# Nanobody substitutions at a signal recognition particle interface

The target was a signal recognition particle protein from Hyphomicrobiales, possibly a single domain of it.

Target sequence: MADTNYDLAESLGNLIAAEEFCDLSYNQDAIASFIEQKVPADDLEFVNSLDTDILYASDQLSEMSGSRKTAFCTQIKRTAKHYGFSK

Starting nanobody, numbered sequentially along the chain: QVQLVESGGGSVQPGESLRLSCQASGRLSSLNAVAWYRQAPGKQRELVARITSLGRAIYGDSAWGRFTISRDNTRNTVYLQMTSLNVEDTAVYYCNGKLGPPVHIDEFDSYWGRGTQVTVSS

The predicted pose of the binder on its target:
Amino acid sequence: MADTNYDLAESLGNLIAAEEFCDLSYNQDAIASFIEQKVPADDLEFVNSLDTDILYASDQLSEMSGSRKTAFCTQIKRTAKHYGFSK
Amino acid sequence: QVQLVESGGGSVQPGESLRLSCQASGRLSSLNAVAWYRQAPGKQRELVARITSLGRAIYGDSAWGRFTISRDNTRNTVYLQMTSLNVEDTAVYYCNGKLGPPVHIDEFDSYWGRGTQVTVSS
């Protein structure tokens, strides 16, 4: 079994959680393609870790407001565009 | 280049506590994640604890329930609070930091400290 990339799971989880938080709409085919390229098909632990990271990030992001939210979502928009996730 | 300096290691008796510190030479807030690993002689290096930029902690099997990782951005330091230490915790403990460009989610540079020795013996 390949070692699970927990760093990718965390960063992708933050990005996915930010879709709703930042009022974005991601291209689902782009997300699927990214995962197919970066994550081995037999890495079942990645899926579990990613799901946990999405849930954790969603909870933590809900505490963010004002200028912090603006700065955060500005960077999220740049990242989403870089990977073709933003429509 | 990011340098990570561990401190707080030493010799203790079983049942005692130690707090390890990992201080970054650059901005700790720029690191995506910080982790503690350990390696005893003749054994594989193993994850002890990992803390993410949002503060999610992940613990290895040997650390669960006894160790706590925390991040203090104002002191530019990550801590590992170790309690109920036993002889099997004897190892060199390494700080590991991950740093990636702000836009990238799949590119990280990995930085390692030189380690700090923890010895638990009666």

All structures and binding outcomes described here were computed, and none was measured.

## CDR2 against target Y56

The first design changed R to W at binder position 56, which was predicted to impair binding severely. The arginine had rested against target T52, D53 and Y56 and formed a salt bridge with D53. With tryptophan, no reliable binding pose emerged, perhaps because a bulky neutral ring could not replace that charge pairing. The starting nanobody remained the current lead.

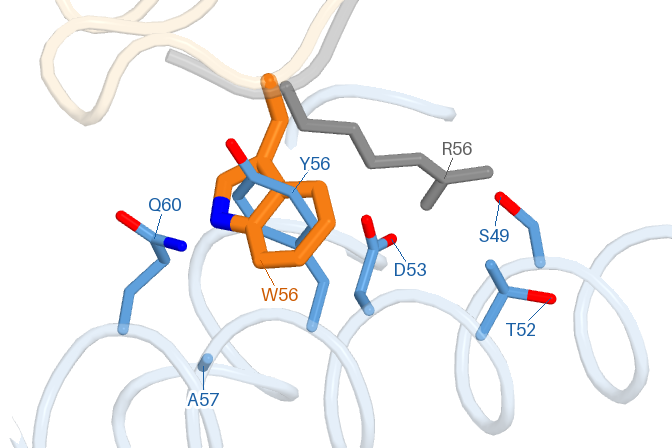
R (gray) to W (orange) at position 56, overlaid on the earlier pose, with target residues including T52, D53 and Y56 in blue. The close-ups each come from a single predicted structure, whose polar contacts are dashed; some don't hold up in repeat predictions, and the text doesn't count them.

The binder with L to Y at position 54 roughly matched the current lead in predicted binding and was not kept. Leucine had touched target Y56 and A57, whereas tyrosine touched Y56 and Q60. Binder S53 also lost its hydrogen bond to target E10. The site appeared to accept a larger side chain without net benefit.

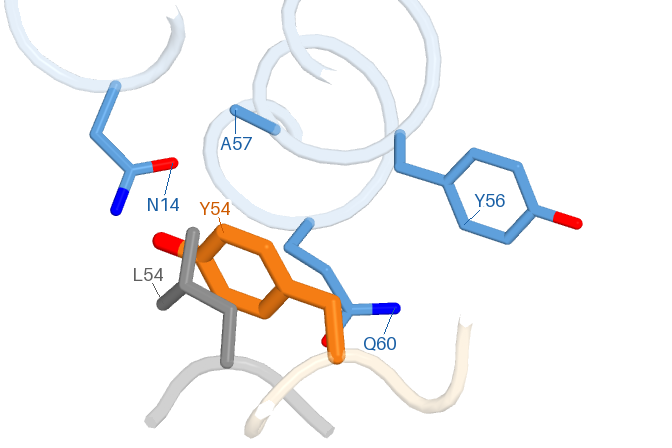
L to Y at position 54, beside target Y56, A57 and Q60.

For L to A at position 54, the model indicated impaired binding, so leucine stayed. This design could not be placed confidently on the target. Since tyrosine had been tolerated, alanine was probably too small to cover the surface around target Y56.

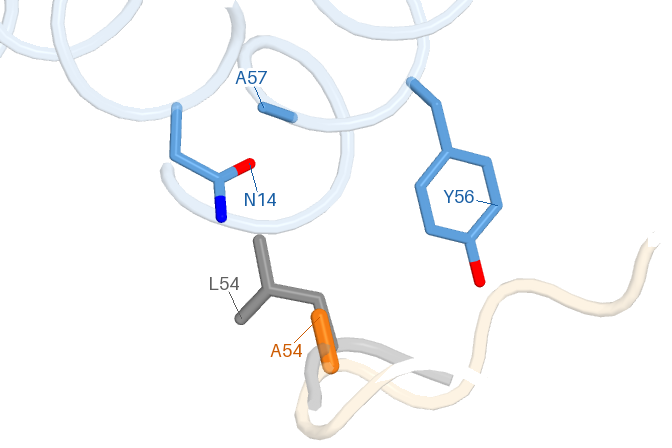
L to A at position 54, overlaid on the earlier pose near target Y56 and A57.

## The CDR3 prolines and the contact with target Y6

On this prediction, P to D at binder position 101 made binding stronger, and the design became the current lead. Neither residue contacted the target consistently. Elsewhere, binder framework residue L47 gained contact with target Y6, while binder S53 lost its hydrogen bond to target E10. These changes did not clearly explain the improvement.

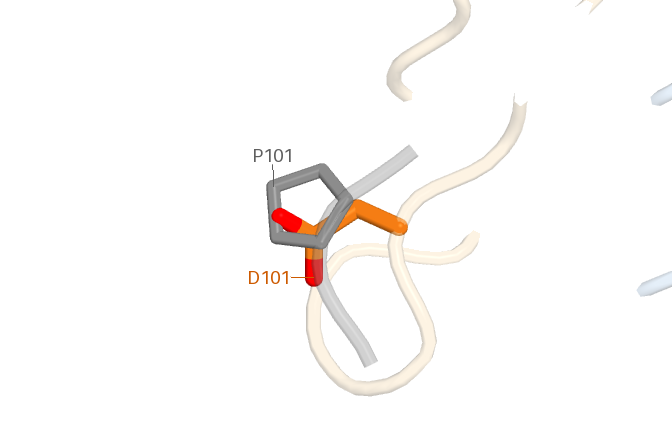
P to D at position 101, with no target residue near enough to draw.

Predicted affinity after I to L at position 58 stood about level with that of the current lead. Both side chains lay against target Y6, consistent with their similar size and hydrophobicity. Isoleucine was retained, even though binder S53 regained hydrogen bonding to target E10 in this design.

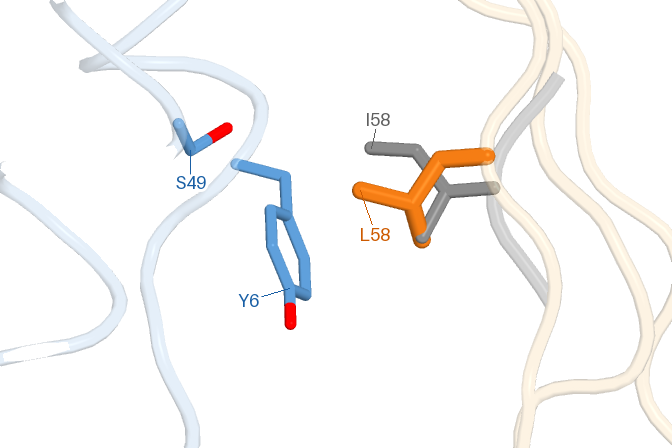
I to L at position 58, beside target Y6 and S49.

When introduced into the current lead, P to G at position 102 greatly impaired modelled binding and was dropped. The proline backbone had hydrogen-bonded to target T79, but the glycine design had no dependable pose. Proline restricts the backbone and glycine frees it, so the loop may have lost a useful shape.

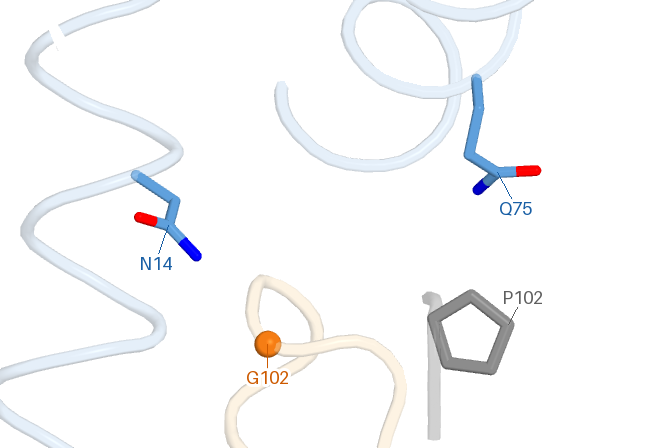
P to G at position 102, overlaid on the earlier pose near target N14 and Q75.

## Around target K38, Y83 and the N-terminal helix

The binder with D to E at position 106 was predicted to underperform the current lead by a wide margin. Aspartate had formed a salt bridge with target K38 and a hydrogen bond with target Y83. Glutamate preserved the charge yet left the pose uncertain, suggesting that its extra methylene group spoiled the geometry. Aspartate stayed.

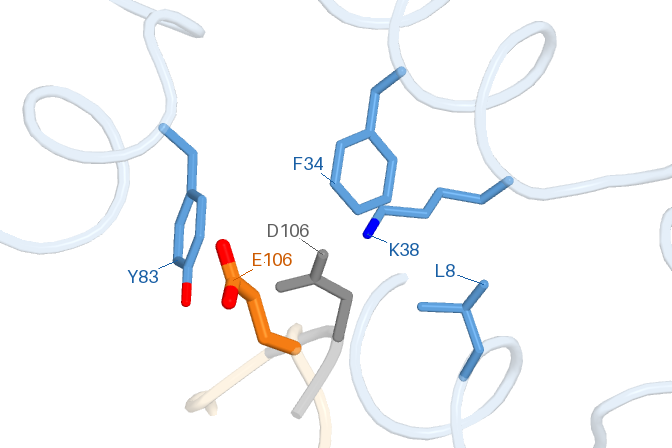
D to E at position 106, beside target K38 and Y83.

Model output for F to W at position 108 showed essentially unaltered binding, and phenylalanine was kept. Either ring lay against target D7 and L8, although with tryptophan, binder K98 no longer packed against target D7. The larger ring seemed to fit but reached no new partner.

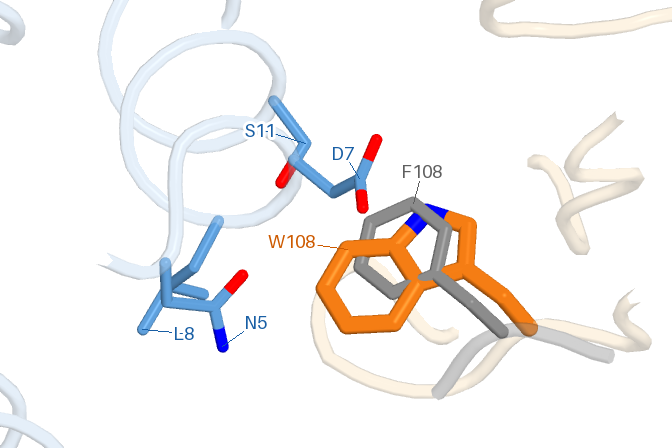
F to W at position 108, beside target D7, L8 and S11.

Changing T to D at position 52 made predicted binding much weaker, so the substitution was discarded. This CDR2 threonine had sat against target E10, and the aspartate design gave no trustworthy pose. Repulsion between neighboring carboxylates was a likely cause.

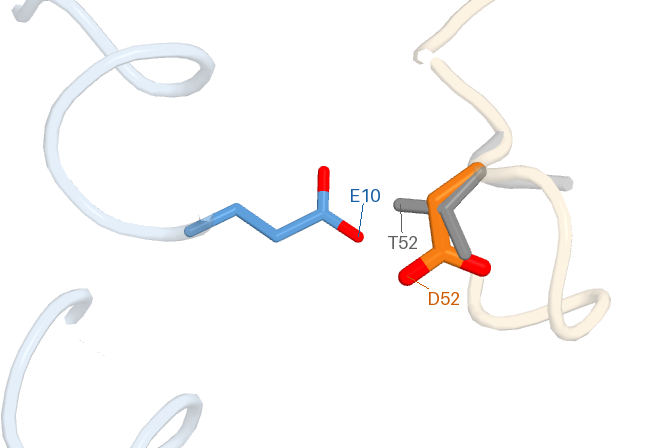
T to D at position 52, overlaid on the earlier pose near target E10.

Computed affinity after I to T at position 105 fell far below that of the current lead. Isoleucine had nestled among target S11, L12, F34 and Y83, with its backbone hydrogen-bonded to S11 and Y83. The threonine design could not be positioned reliably and was set aside. A smaller, polar side chain probably filled this largely hydrophobic pocket poorly.

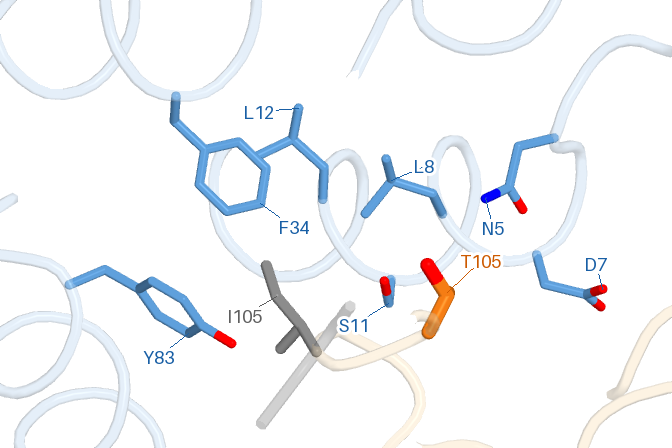
I to T at position 105, overlaid on the earlier pose among target S11, L12, F34 and Y83.

Introducing F to Y at position 108 impaired predicted binding, and the current lead was unchanged. Tyrosine made hydrogen bonds to target S11 and the backbone of target D7, but lost phenylalanine's contact with target L8. Binder I105 also lost its backbone hydrogen bond to target S11. The added hydroxyl may have competed for a partner that was already well satisfied.

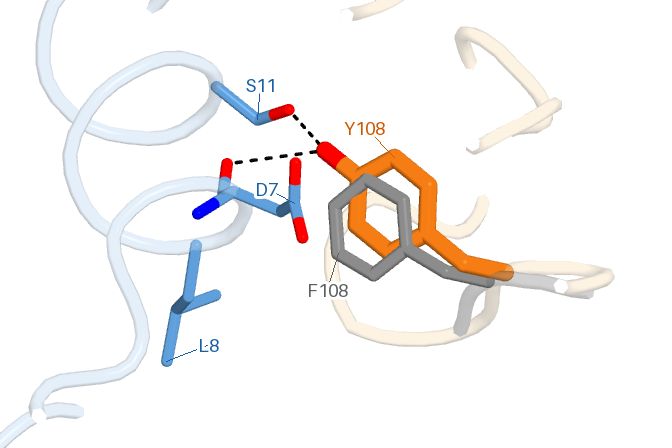
F to Y at position 108, beside target D7, L8 and S11.

The binder with I to L at position 105 approximately matched the current lead in the model and was not carried forward. Leucine preserved the backbone hydrogen bonds and pocket contacts, and also reached target L15 and T79. Alongside the threonine result, this suggested that hydrophobic bulk mattered more than exact branching.

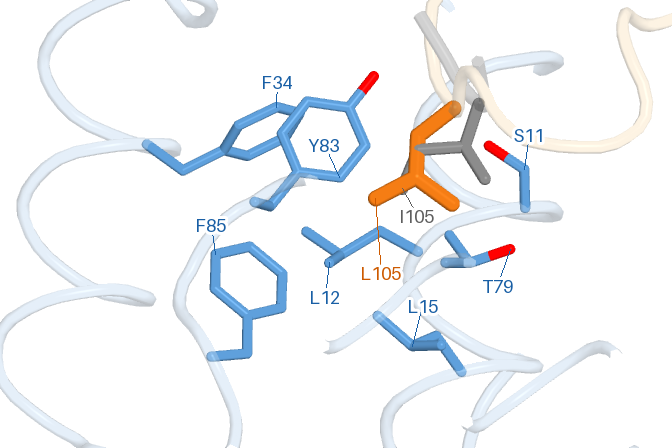
I to L at position 105, among target L12, L15, F34, T79 and Y83.

For D to Y at position 106, the model returned severely impaired binding, and aspartate again stayed. Tyrosine lacked the charge for a salt bridge with target K38, and no convincing pose was found. Given the glutamate result, the site appeared to favor a side chain both short and acidic.

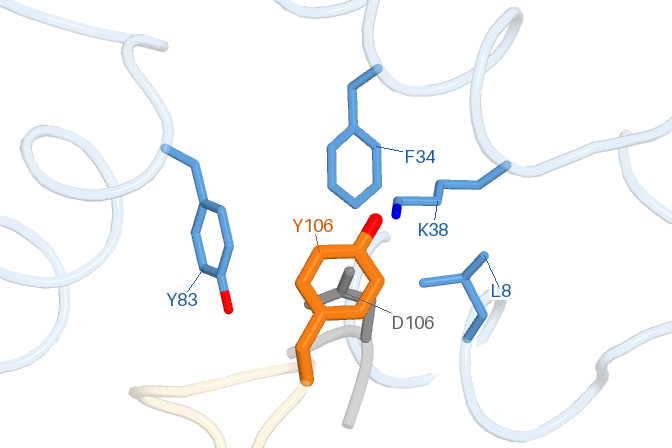
D to Y at position 106, beside target F34, K38 and Y83.

## CDR3 between target S11 and the C-terminal helix

On the next prediction, G to H at position 100 made binding stronger, and this design, which retained binder D101, became the current lead. Glycine had made no persistent contact, whereas histidine rested on target S11. Binder I105 also reached target L15, and the backbone of binder D106 gained a hydrogen bond to target Y83. The ring may have helped seat the whole loop.

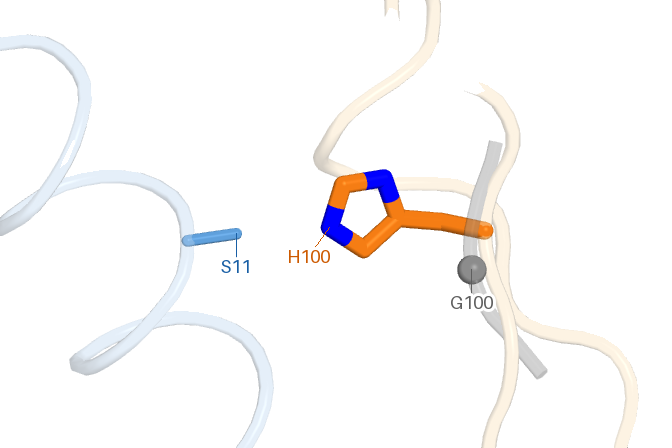
G to H at position 100, beside target S11.

Expected affinity after P to S at position 102 stood below that of the current lead, so proline was kept. Serine maintained the backbone hydrogen bond to target T79 and replaced packing against target Q75 with a hydrogen bond, but binder I105 lost touch with target L15. As with glycine, added flexibility was a plausible cost.

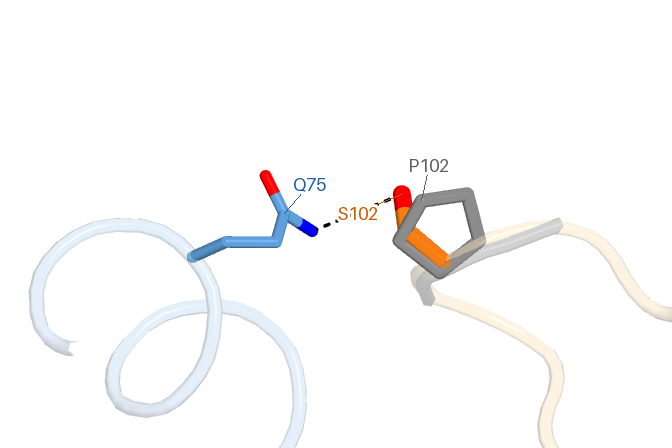
P to S at position 102, beside target Q75.

When introduced into the binder, V to E at position 103 improved predicted binding and was adopted into the current lead. Glutamate kept valine's contact with target H82 and added a salt bridge to target R78. The gain probably came from pairing with that positive charge while preserving the existing packing.

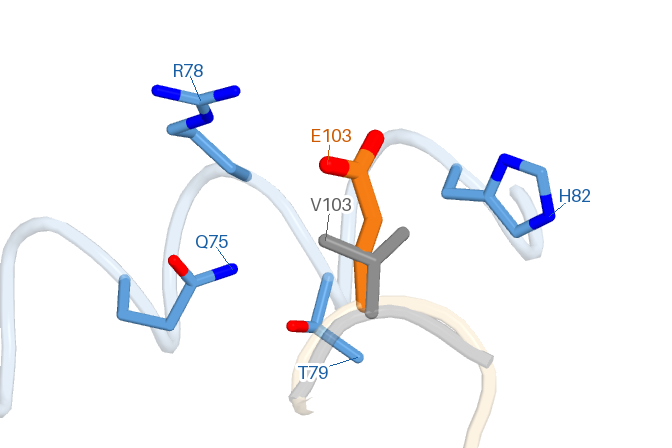
V to E at position 103, beside target R78 and H82.

## The loops facing target D7, E10 and S11

The binder with R to F at position 50 greatly underperformed the current lead in predicted binding and was rejected. Arginine had lain against target Y6 and D7, hydrogen-bonding to the backbone of the former and forming a salt bridge with the latter. The new design took a different pose, with phenylalanine against target T52, L55 and Y56. The arginine had probably helped fix the binder's orientation.

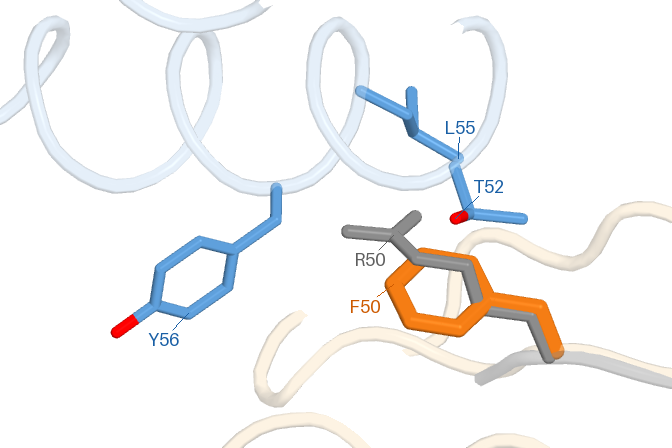
R to F at position 50, with the earlier binder overlaid on the new pose near target T52, L55 and Y56.

Model output for H to R at position 100 indicated sharply impaired binding, and histidine stayed. Both residues touched target S11, but with arginine the backbone hydrogen bond from binder D106 to target Y83 disappeared. The long, charged side chain may have disturbed the loop, although the contacts did not explain so large a drop.

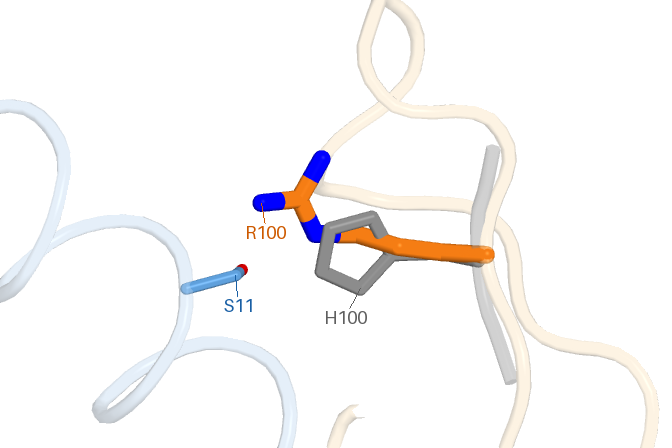
H to R at position 100, beside target S11.

Together, N to I at position 32 and L to R at position 99 made predicted binding stronger, and both entered the current lead. In CDR1, asparagine had only grazed target E10, whereas isoleucine lay against target D7 and E10. Position 99 had no consistent target contact before or after. Binder R56 gained a hydrogen bond to target S49, and binder F108 reached target S11. Meanwhile, binder L54 lost a backbone hydrogen bond to target Y56, and binder D106 lost contact with target F34. Neither substitution was tried alone, so the gain could not be assigned to either.

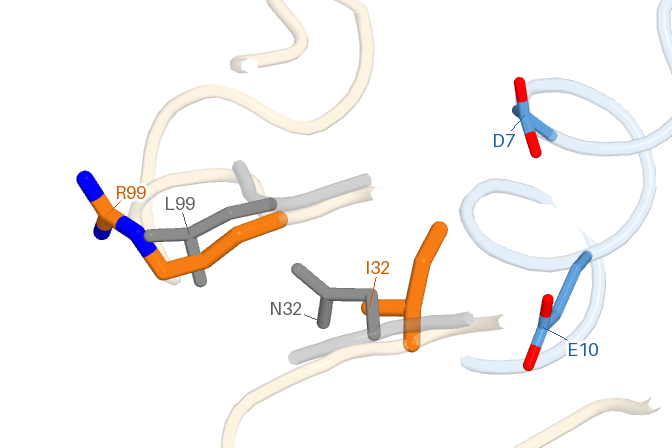
N to I at position 32 and L to R at position 99, with target D7 and E10.

## The whole interface

That last design was the best overall and was predicted to bind far better than the starting nanobody. It carried N to I at position 32, L to R at 99, G to H at 100, P to D at 101 and V to E at 103, and its interface was modelled with confidence.

Final sequence: QVQLVESGGGSVQPGESLRLSCQASGRLSSLIAVAWYRQAPGKQRELVARITSLGRAIYGDSAWGRFTISRDNTRNTVYLQMTSLNVEDTAVYYCNGKRHDPEHIDEFDSYWGRGTQVTVSS

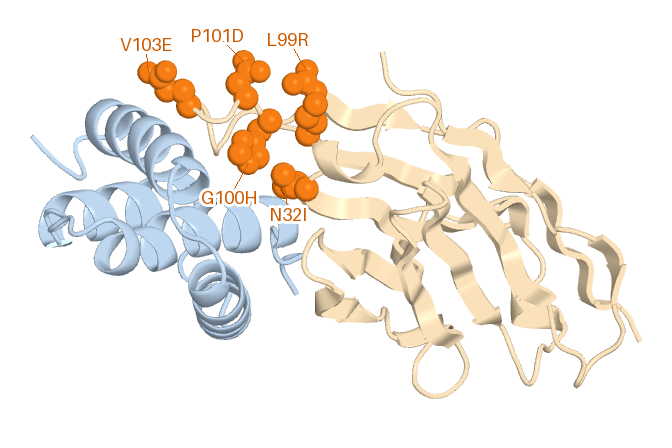
The final complex, with the target pale blue, the binder pale orange and side chains that differ from the start as orange spheres.

The predictions favored a binder whose charges complemented each patch of the target. Binder R50 and K98 faced target D7, with R50 also reaching target E10, and binder R56 paired with target D53, although K98 was never varied. The target's basic residues called for acids on the binder: glutamate at 103 for target R78, and specifically aspartate at 106 for target K38.

For packing, the favored binder had isoleucine or leucine at 105 and 58, leucine or tyrosine at 54, and phenylalanine or tryptophan at 108. CDR3 did best with histidine at 100, aspartate at 101 and proline at 102, possibly through their effects on loop shape. Isoleucine at 32 and arginine at 99 were supported only as a pair.

The predictions argued against aromatic replacements for binder R50 and R56, an acid at 52 next to target E10, smaller side chains at 54 or 105, and longer ones at 106. They also disfavored arginine at 100, flexible residues at 102, and tyrosine at 108, where new hydrogen bonds came with the loss of existing contacts.